Fitting a minibinder to a Streptomyces flavin reductase like domain

The site on this flavin reductase like domain-containing protein from Streptomyces poses a mixed chemical problem. Its strands and loops set aliphatic side chains among hydroxyls, histidines and backbone polar groups, so a binder has to cover nonpolar surface while making up for the hydrogen bonds to water that it displaces.

Target sequence: MGELPAGVTVLTTMSPDGPMGMTTSAVTSLSMNPPMILACLTSTSTTLAGILSHGTFAINILTDAMTDTSDRFAHGPVLERFTAVPHRLVDGLPLLEDTAGAAICQVAATHPGGDHTILTATVTRTLHGEGSPLLRHRAAYRSIR

Starting binder, 63 residues: MSEEDRKRLRRYYRYLARKVLKYAESGEDKEKLQAYLEAFLYVAAYMAGLGVAEINLDEEEED

Co-folded model of the target and the binder:
Amino acid sequence: MGELPAGVTVLTTMSPDGPMGMTTSAVTSLSMNPPMILACLTSTSTTLAGILSHGTFAINILTDAMTDTSDRFAHGPVLERFTAVPHRLVDGLPLLEDTAGAAICQVAATHPGGDHTILTATVTRTLHGEGSPLLRHRAAYRSIR
Amino acid sequence: MSEEDRKRLRRYYRYLARKVLKYAESGEDKEKLQAYLEAFLYVAAYMAGLGVAEINLDEEEED
Repeated sequence: MGELPAGVTVLTTMSPDGPMGMTTSAVTSLSMNPPMILACLTSTSTTLAGILSHGTFAINILTDAMTDTSDRFAHGPVLERFTAVPHRLVDGLPLLEDTAGAAICQVAATHPGGDHTILTATVTRTLHGEGSPLLRHRAAYRSIR
Repeated sequence: MSEEDRKRLRRYYRYLARKVLKYAESGEDKEKLQAYLEAFLYVAAYMAGLGVAEINLDEEEED
């Protein structure tokens, strides 16, 4: 069975100013034939602009050991997020090290959705990792705690 | 949550994604697009907290 549970992801891309990335959970498989994903990203995201300019991006599925990485890619100056974060280049894209898995994607289309942009992309390559997917802390820190 | 409940939730999430795309591509019904988009975003956050979201990373599954 080839499915991996995905909670928190980081989308990464390359720009002339260096690698860029953003944390999101609003990503899902859209199609198997052809293999495609759909993501809904805040329209003002600098990383989204980089993804569209570069034309390709990676989906990095974080492990439960990577909460600091999740927070780092959710906040802070975009061009500083990769400082001291282990990553490697695959197909010209920065992929984070030690993830639960990754997918390399080519942008297919975008559509406006108010304050979000709907992005579709084809999956051109997948890479498997190890470890358990990171879950968003909202549920673990619900009001019942 | 049972494994069957997890599978149903995943199917619903993919269904929402397909609806979002349908109305985004057509451009004909902005109110439905907004409704499906809001539902998609809500369910995405919910599934991330439960570990039920998935991205197919298996190279052996068909394009």

Every structure and binding effect here is predicted by computer, and none is measured.

At the start, binder helices 1 and 2 lie against target residues including T28, L30, L38, C40 and H111. A loop and a third helix continue toward target V27, I61 and M32. Each design is made from the best so far, called the template, and mutations always refer to the binder.

1. Y13→H replaces a helix 1 tyrosine that rests on target T28. The variant's predicted affinity is about the same as the template's. Histidine keeps the contact and hydrogen-bonds to T28, and the binder shifts so that its R14 and R18 reach target S29 and L30. These extra contacts bring no evident advantage, and the template stays.

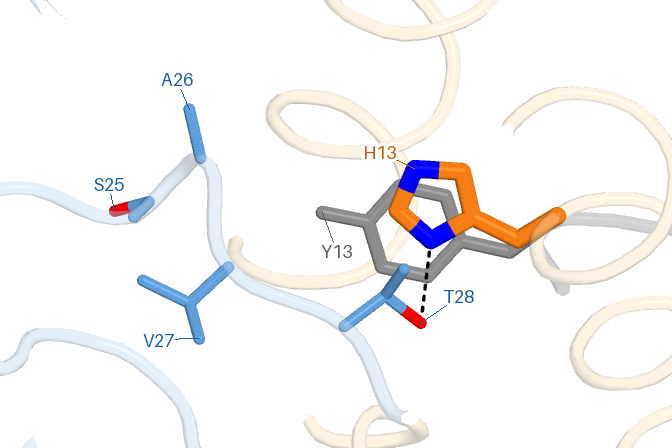
Y13→H beside target S25, A26, V27 and T28, with the old side chain gray, the new one orange and target residues blue. Only one of the repeated predictions is pictured each time, with dashes for its possible hydrogen bonds; the description keeps to bonds found in a majority of the models.

2. E54→G removes a loop glutamate that sits near target E3. With this mutation, the binder is expected to bind more tightly. The glycine backbone hydrogen-bonds to target T28. Relief of repulsion between two acids probably helps, as may glycine's freedom to adopt a suitable backbone shape. This design becomes the template.

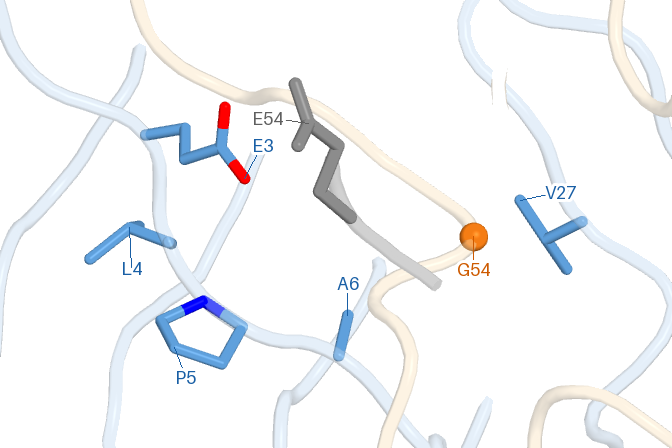
E54→G with target E3, L4, P5, A6 and V27.

3. F40→I exchanges a helix 2 ring that lies across target A26, T28, L38 and C40. This binder is predicted to hold the target far more loosely, and no reliable bound arrangement emerges. A shorter, β-branched side chain presumably cannot span the patch that the flat ring covers. F40 stays.

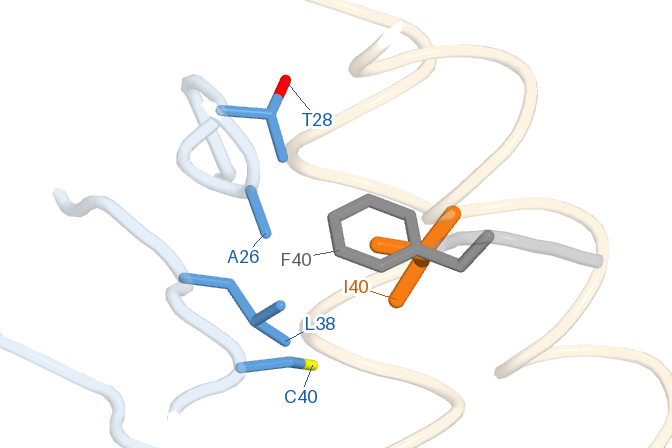
F40→I overlaid on the template's pose, with target A26, T28, L38 and C40.

4. F40→L/A44→M/E59→K changes the same ring, a helix 2 alanine touching target A26, and a helix 3 glutamate with no lasting target contact. Computed affinity is far lower than the template's, and the binder cannot be placed with confidence. Loss of the ring or crowding by methionine could explain this, but the mutations are not separated. None is kept.

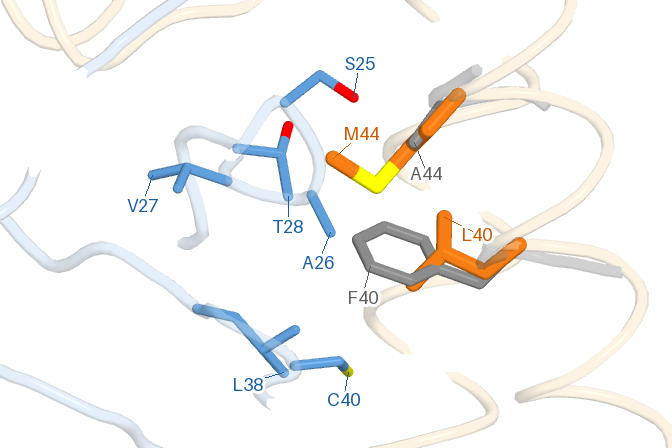
F40→L/A44→M overlaid on the template's pose, with target S25 to T28, L38 and C40.

5. Y13→H/D63→Q revisits the tyrosine, which now touches target V27 and T28 and hydrogen-bonds to the V27 backbone, and changes a terminal aspartate with no steady partner. Predicted binding improves, and both mutations enter the template. H13 touches only target T28, while Q63 remains unengaged, so the contacts do not explain the gain. Histidine alone makes little difference in design 1, but that template differs, and neither mutation can take the credit.

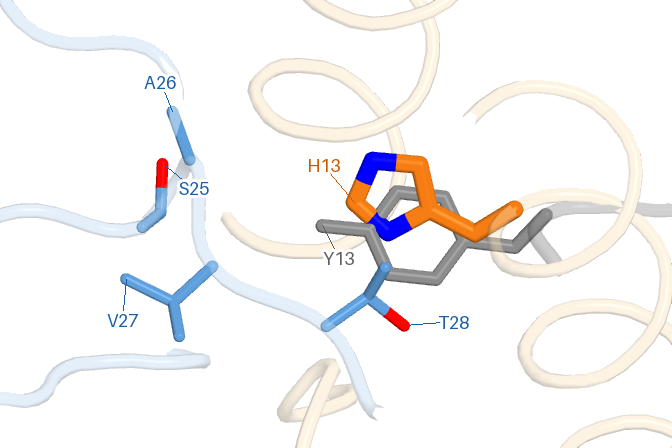
Y13→H with target S25, A26, V27 and T28.

6. A17→I enlarges a helix 1 alanine that sits against target L38. Compared with the template, the variant has a much lower modelled affinity, and its placement is uncertain. The likely reason is that the helix approaches closely here, leaving room for a methyl group but not for a branched side chain. Alanine stays.

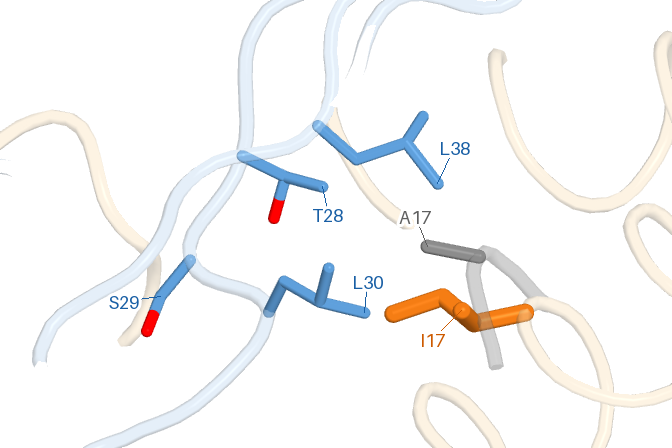
A17→I with target T28, S29, L30 and L38.

7. F40→V/L57→I alters the ring over target A26, T28, L38 and C40, along with a helix 3 leucine touching target I61, G101 and A102. The binder is expected to bind far less tightly, with no dependable pose, and the pair is dropped. Valine probably covers too little surface, in keeping with the other F40 replacements, although I57 may contribute.

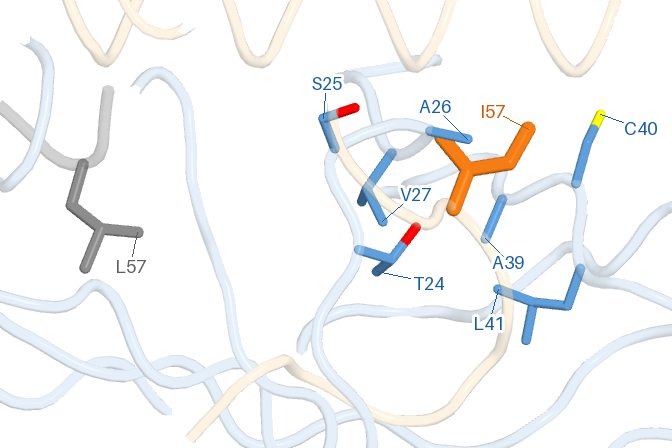
L57→I overlaid on the template's pose, with target T24 to V27 and A39 to L41.

8. Y42→D puts an acid in place of a helix 2 tyrosine that has no persistent contact with the target. This binder is predicted to hold the target more tightly and becomes the template. Aspartate finds no steady partner either, so direct contacts offer no explanation. An effect on the binder's own fold or overall charge is possible.

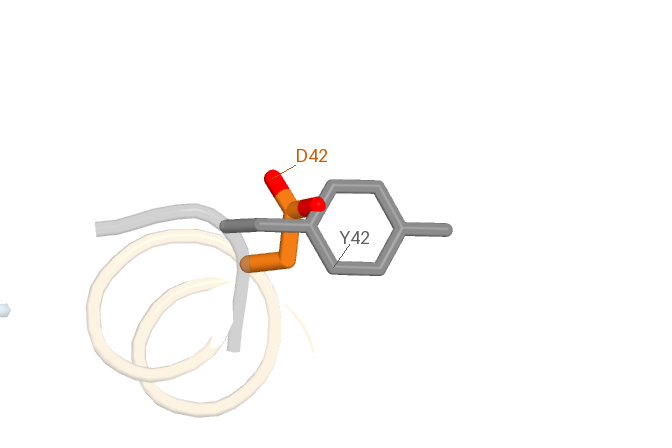
Y42→D, with no target residue near enough to be drawn.

9. L57→Y replaces the leucine that now touches target I61, G101, A102 and H128 and hydrogen-bonds through its backbone to H128. Computed affinity is lower than the template's. The binder shifts, tyrosine merely grazes target E3, and binder I55 loses its contact with target T28. The larger, more polar ring seems unable to settle where leucine sits, and L57 stays.

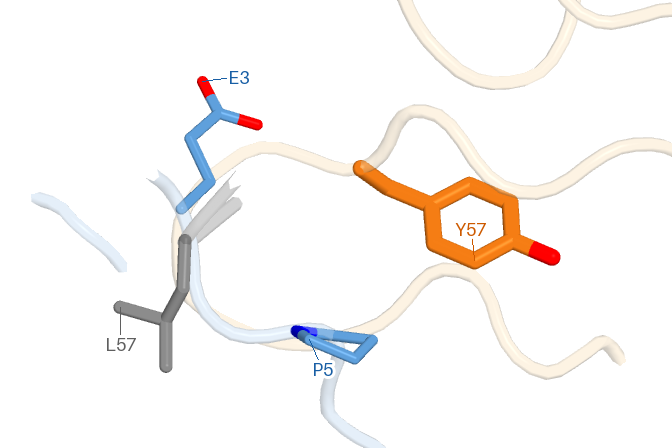
L57→Y with target E3 and P5, the old binder overlaid on the new pose.

10. H13→N swaps the histidine resting on target T28 for a smaller amide. Predicted binding remains comparable, and the template is unchanged. Asparagine only brushes target V27 and T28, and binder A44 loses its contact with target A26. Together with design 1, this suggests that close packing at position 13 contributes little.

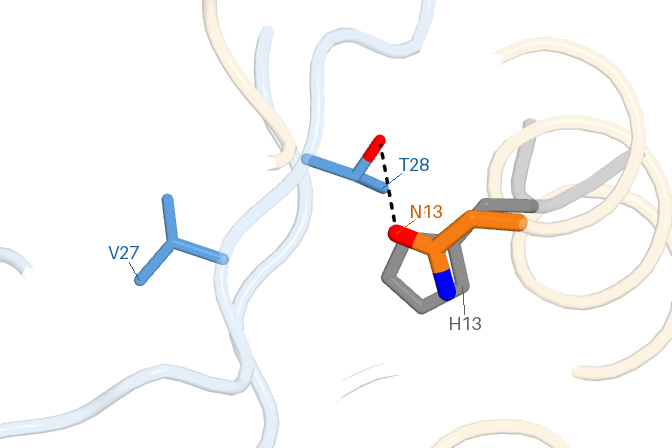
H13→N with target V27 and T28.

11. L21→E/A45→G changes a helix 1 leucine lying on target L30 and T120 and a helix 2 alanine that just reaches target S25. The variant's predicted affinity falls far below the template's, and no convincing complex emerges. Burying a carboxylate against target L30 is probably costly, and glycine may also loosen helix 2. Neither is kept.

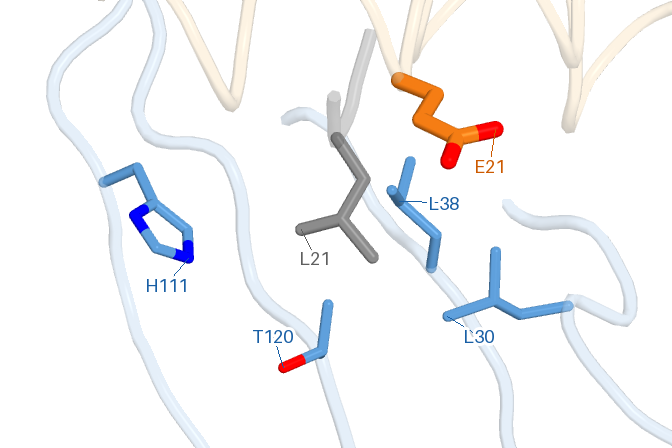
L21→E overlaid on the template's pose, with target L30, L38, H111 and T120.

12. A44→S/A53→P/E60→A changes the alanine on target A26, a loop alanine skimming target A6 and G7, and a helix 3 glutamate without a steady partner. The binder is expected to bind more tightly, and all three are carried forward. In a shifted pose, S44 touches target S25 and A26 and makes a backbone hydrogen bond to S25. P53 meets target V8 and I61, and A60 meets target M32. Added nonpolar contact and a stiffer loop are plausible reasons, though each mutation's share is unknown.

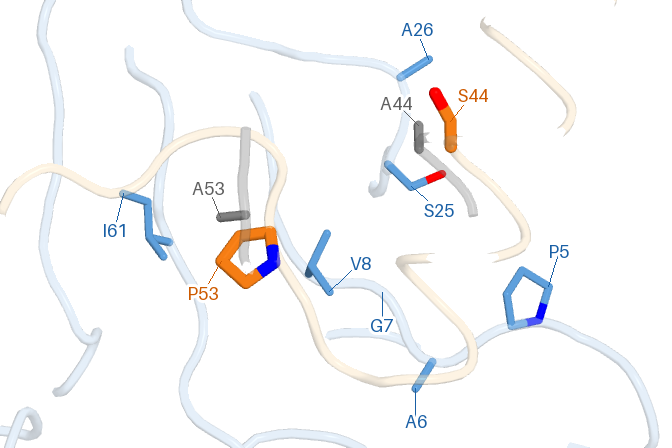
A44→S/A53→P with target P5 to V8, S25, A26 and I61.

13. A24→H/I55→H/E61→L alters a helix 1 alanine against target H111, a loop isoleucine among target V27, T28, I37, I59 and I61, and a helix 3 glutamate hydrogen-bonded to target H128. This binder is predicted to hold the target much more loosely, and its position is unresolved. A polar ring may suit the isoleucine's greasy surroundings poorly, but crowding at position 24 or loss of the glutamate's hydrogen bond could also matter. The template stays.

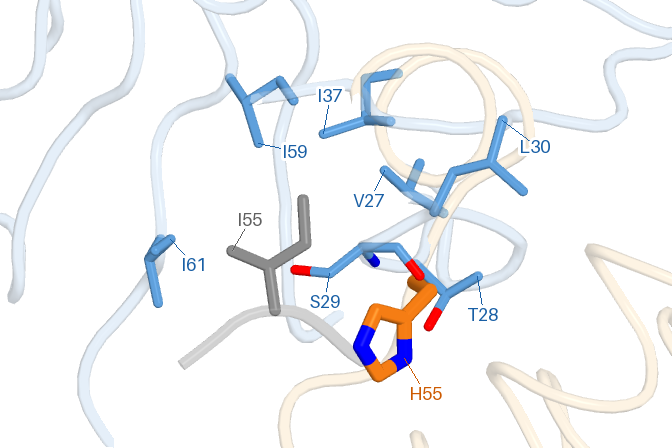
I55→H overlaid on the template's pose, with target V27 to L30, I37, I59 and I61.

14. V52→F/L57→F/A60→E replaces a loop valine grazing target V8, the leucine on target I61 and G101, and the alanine on target M32. Modelled affinity is lower than the template's, and the set is dropped. F52 still only grazes V8, F57 touches target I61, A103, V123 and T126, and E60 has no steady partner. Losing the target G101 and M32 contacts may outweigh what the ring gains, but no mutation is isolated.

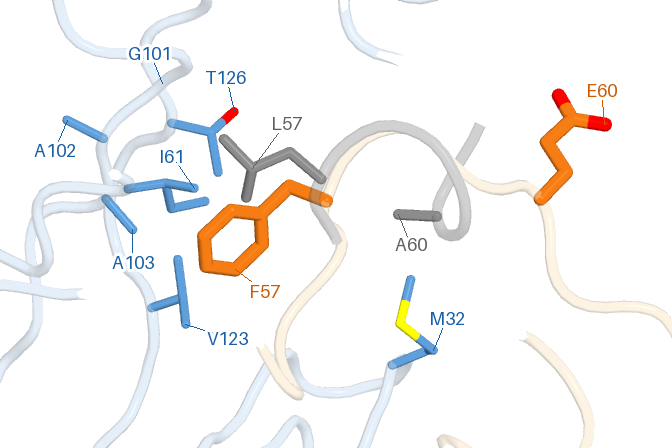
L57→F/A60→E with target M32, I61, G101 to A103, V123 and T126.

15. Q34→F replaces a helix 2 glutamine that hydrogen-bonds to the backbone of target G113. Predicted binding deteriorates sharply, leaving no trustworthy pose. A phenyl ring cannot supply that bond and may also crowd the target backbone, which would account for the loss. Q34 stays.

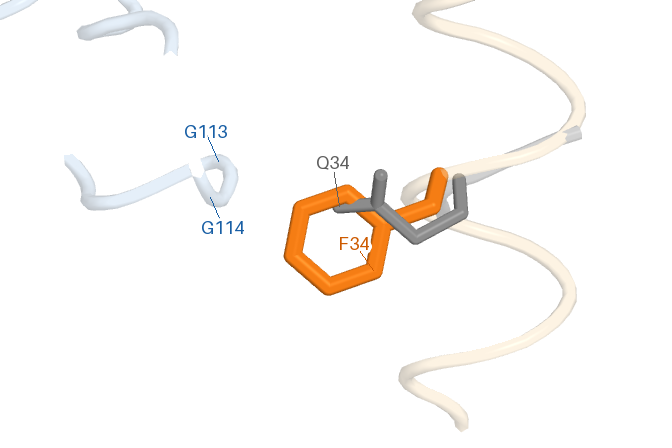
Q34→F overlaid on the template's pose, with target G113 and G114.

16. A48→I/G51→N enlarges a helix 2 alanine on target P5 and a loop glycine in slight contact with target V8. The variant's predicted affinity is lower than the template's. I48 touches target P5, S25 and R136, while N51 touches target L135 and R136 and hydrogen-bonds to the R136 backbone. Binder I55, however, loses its contact with target I37, so the new contacts may come at the expense of the loop's fit. Neither mutation is kept.

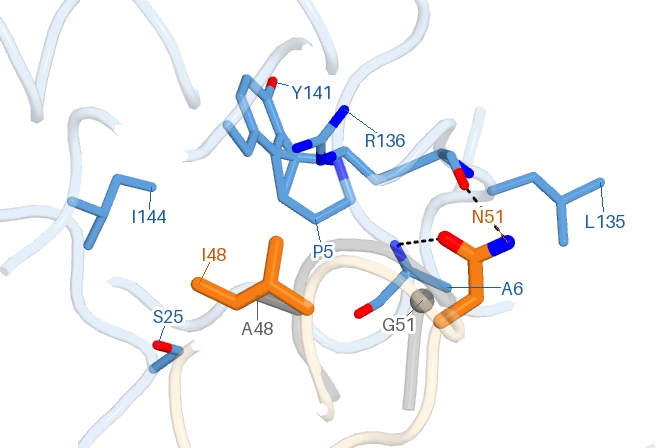
A48→I/G51→N with target residues including P5, S25, L135 and R136.

The best of the series is design 12, predicted to bind far better than the start and with a confidently modelled interface. It carries Y13→H/Y42→D/A44→S/A53→P/E54→G/E60→A/D63→Q.

Final sequence: MSEEDRKRLRRYHRYLARKVLKYAESGEDKEKLQAYLEAFLDVSAYMAGLGVPGINLDEAEEQ

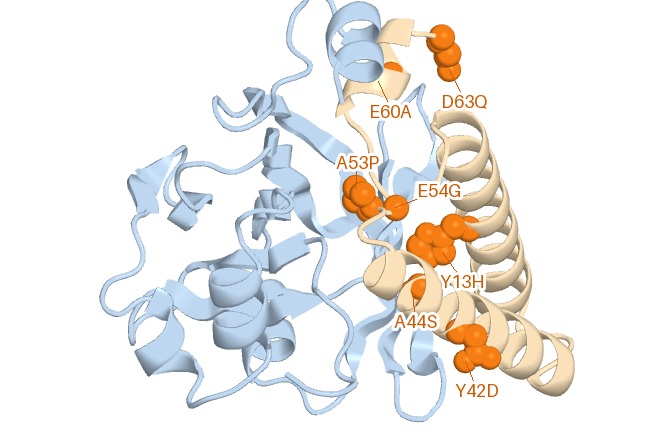
The whole final complex, with the target pale blue, the binder pale orange and side chains that differ from the start as orange spheres.

For this target, the predictions favor nonpolar side chains of closely matched size. On the binder's main helices, that means an aromatic F40 over target A26, T28, L38 and C40, a small A17 against target L38, and probably an aliphatic L21 on target L30. Further along, they favor leucine at 57 beside target I61 and G101, and probably isoleucine at 55 among the target's aliphatic strand residues. The evidence for positions 21 and 55 comes only from contacts and combined mutations.

Around this core, the predictions favor a hydrogen-bond donor at binder position 34, glycine over glutamate at 54, and S44, P53 and A60 as a group. Position 13 tolerates tyrosine, histidine or asparagine, and aspartate is preferred to tyrosine at 42 for reasons the contacts do not reveal. The changes to avoid are smaller aliphatic residues at 40, bulk at 17, aromatic rings at 34 or 57, and probably charged or polar groups at 21 and 55. Extra contacts alone do not ensure tighter predicted binding.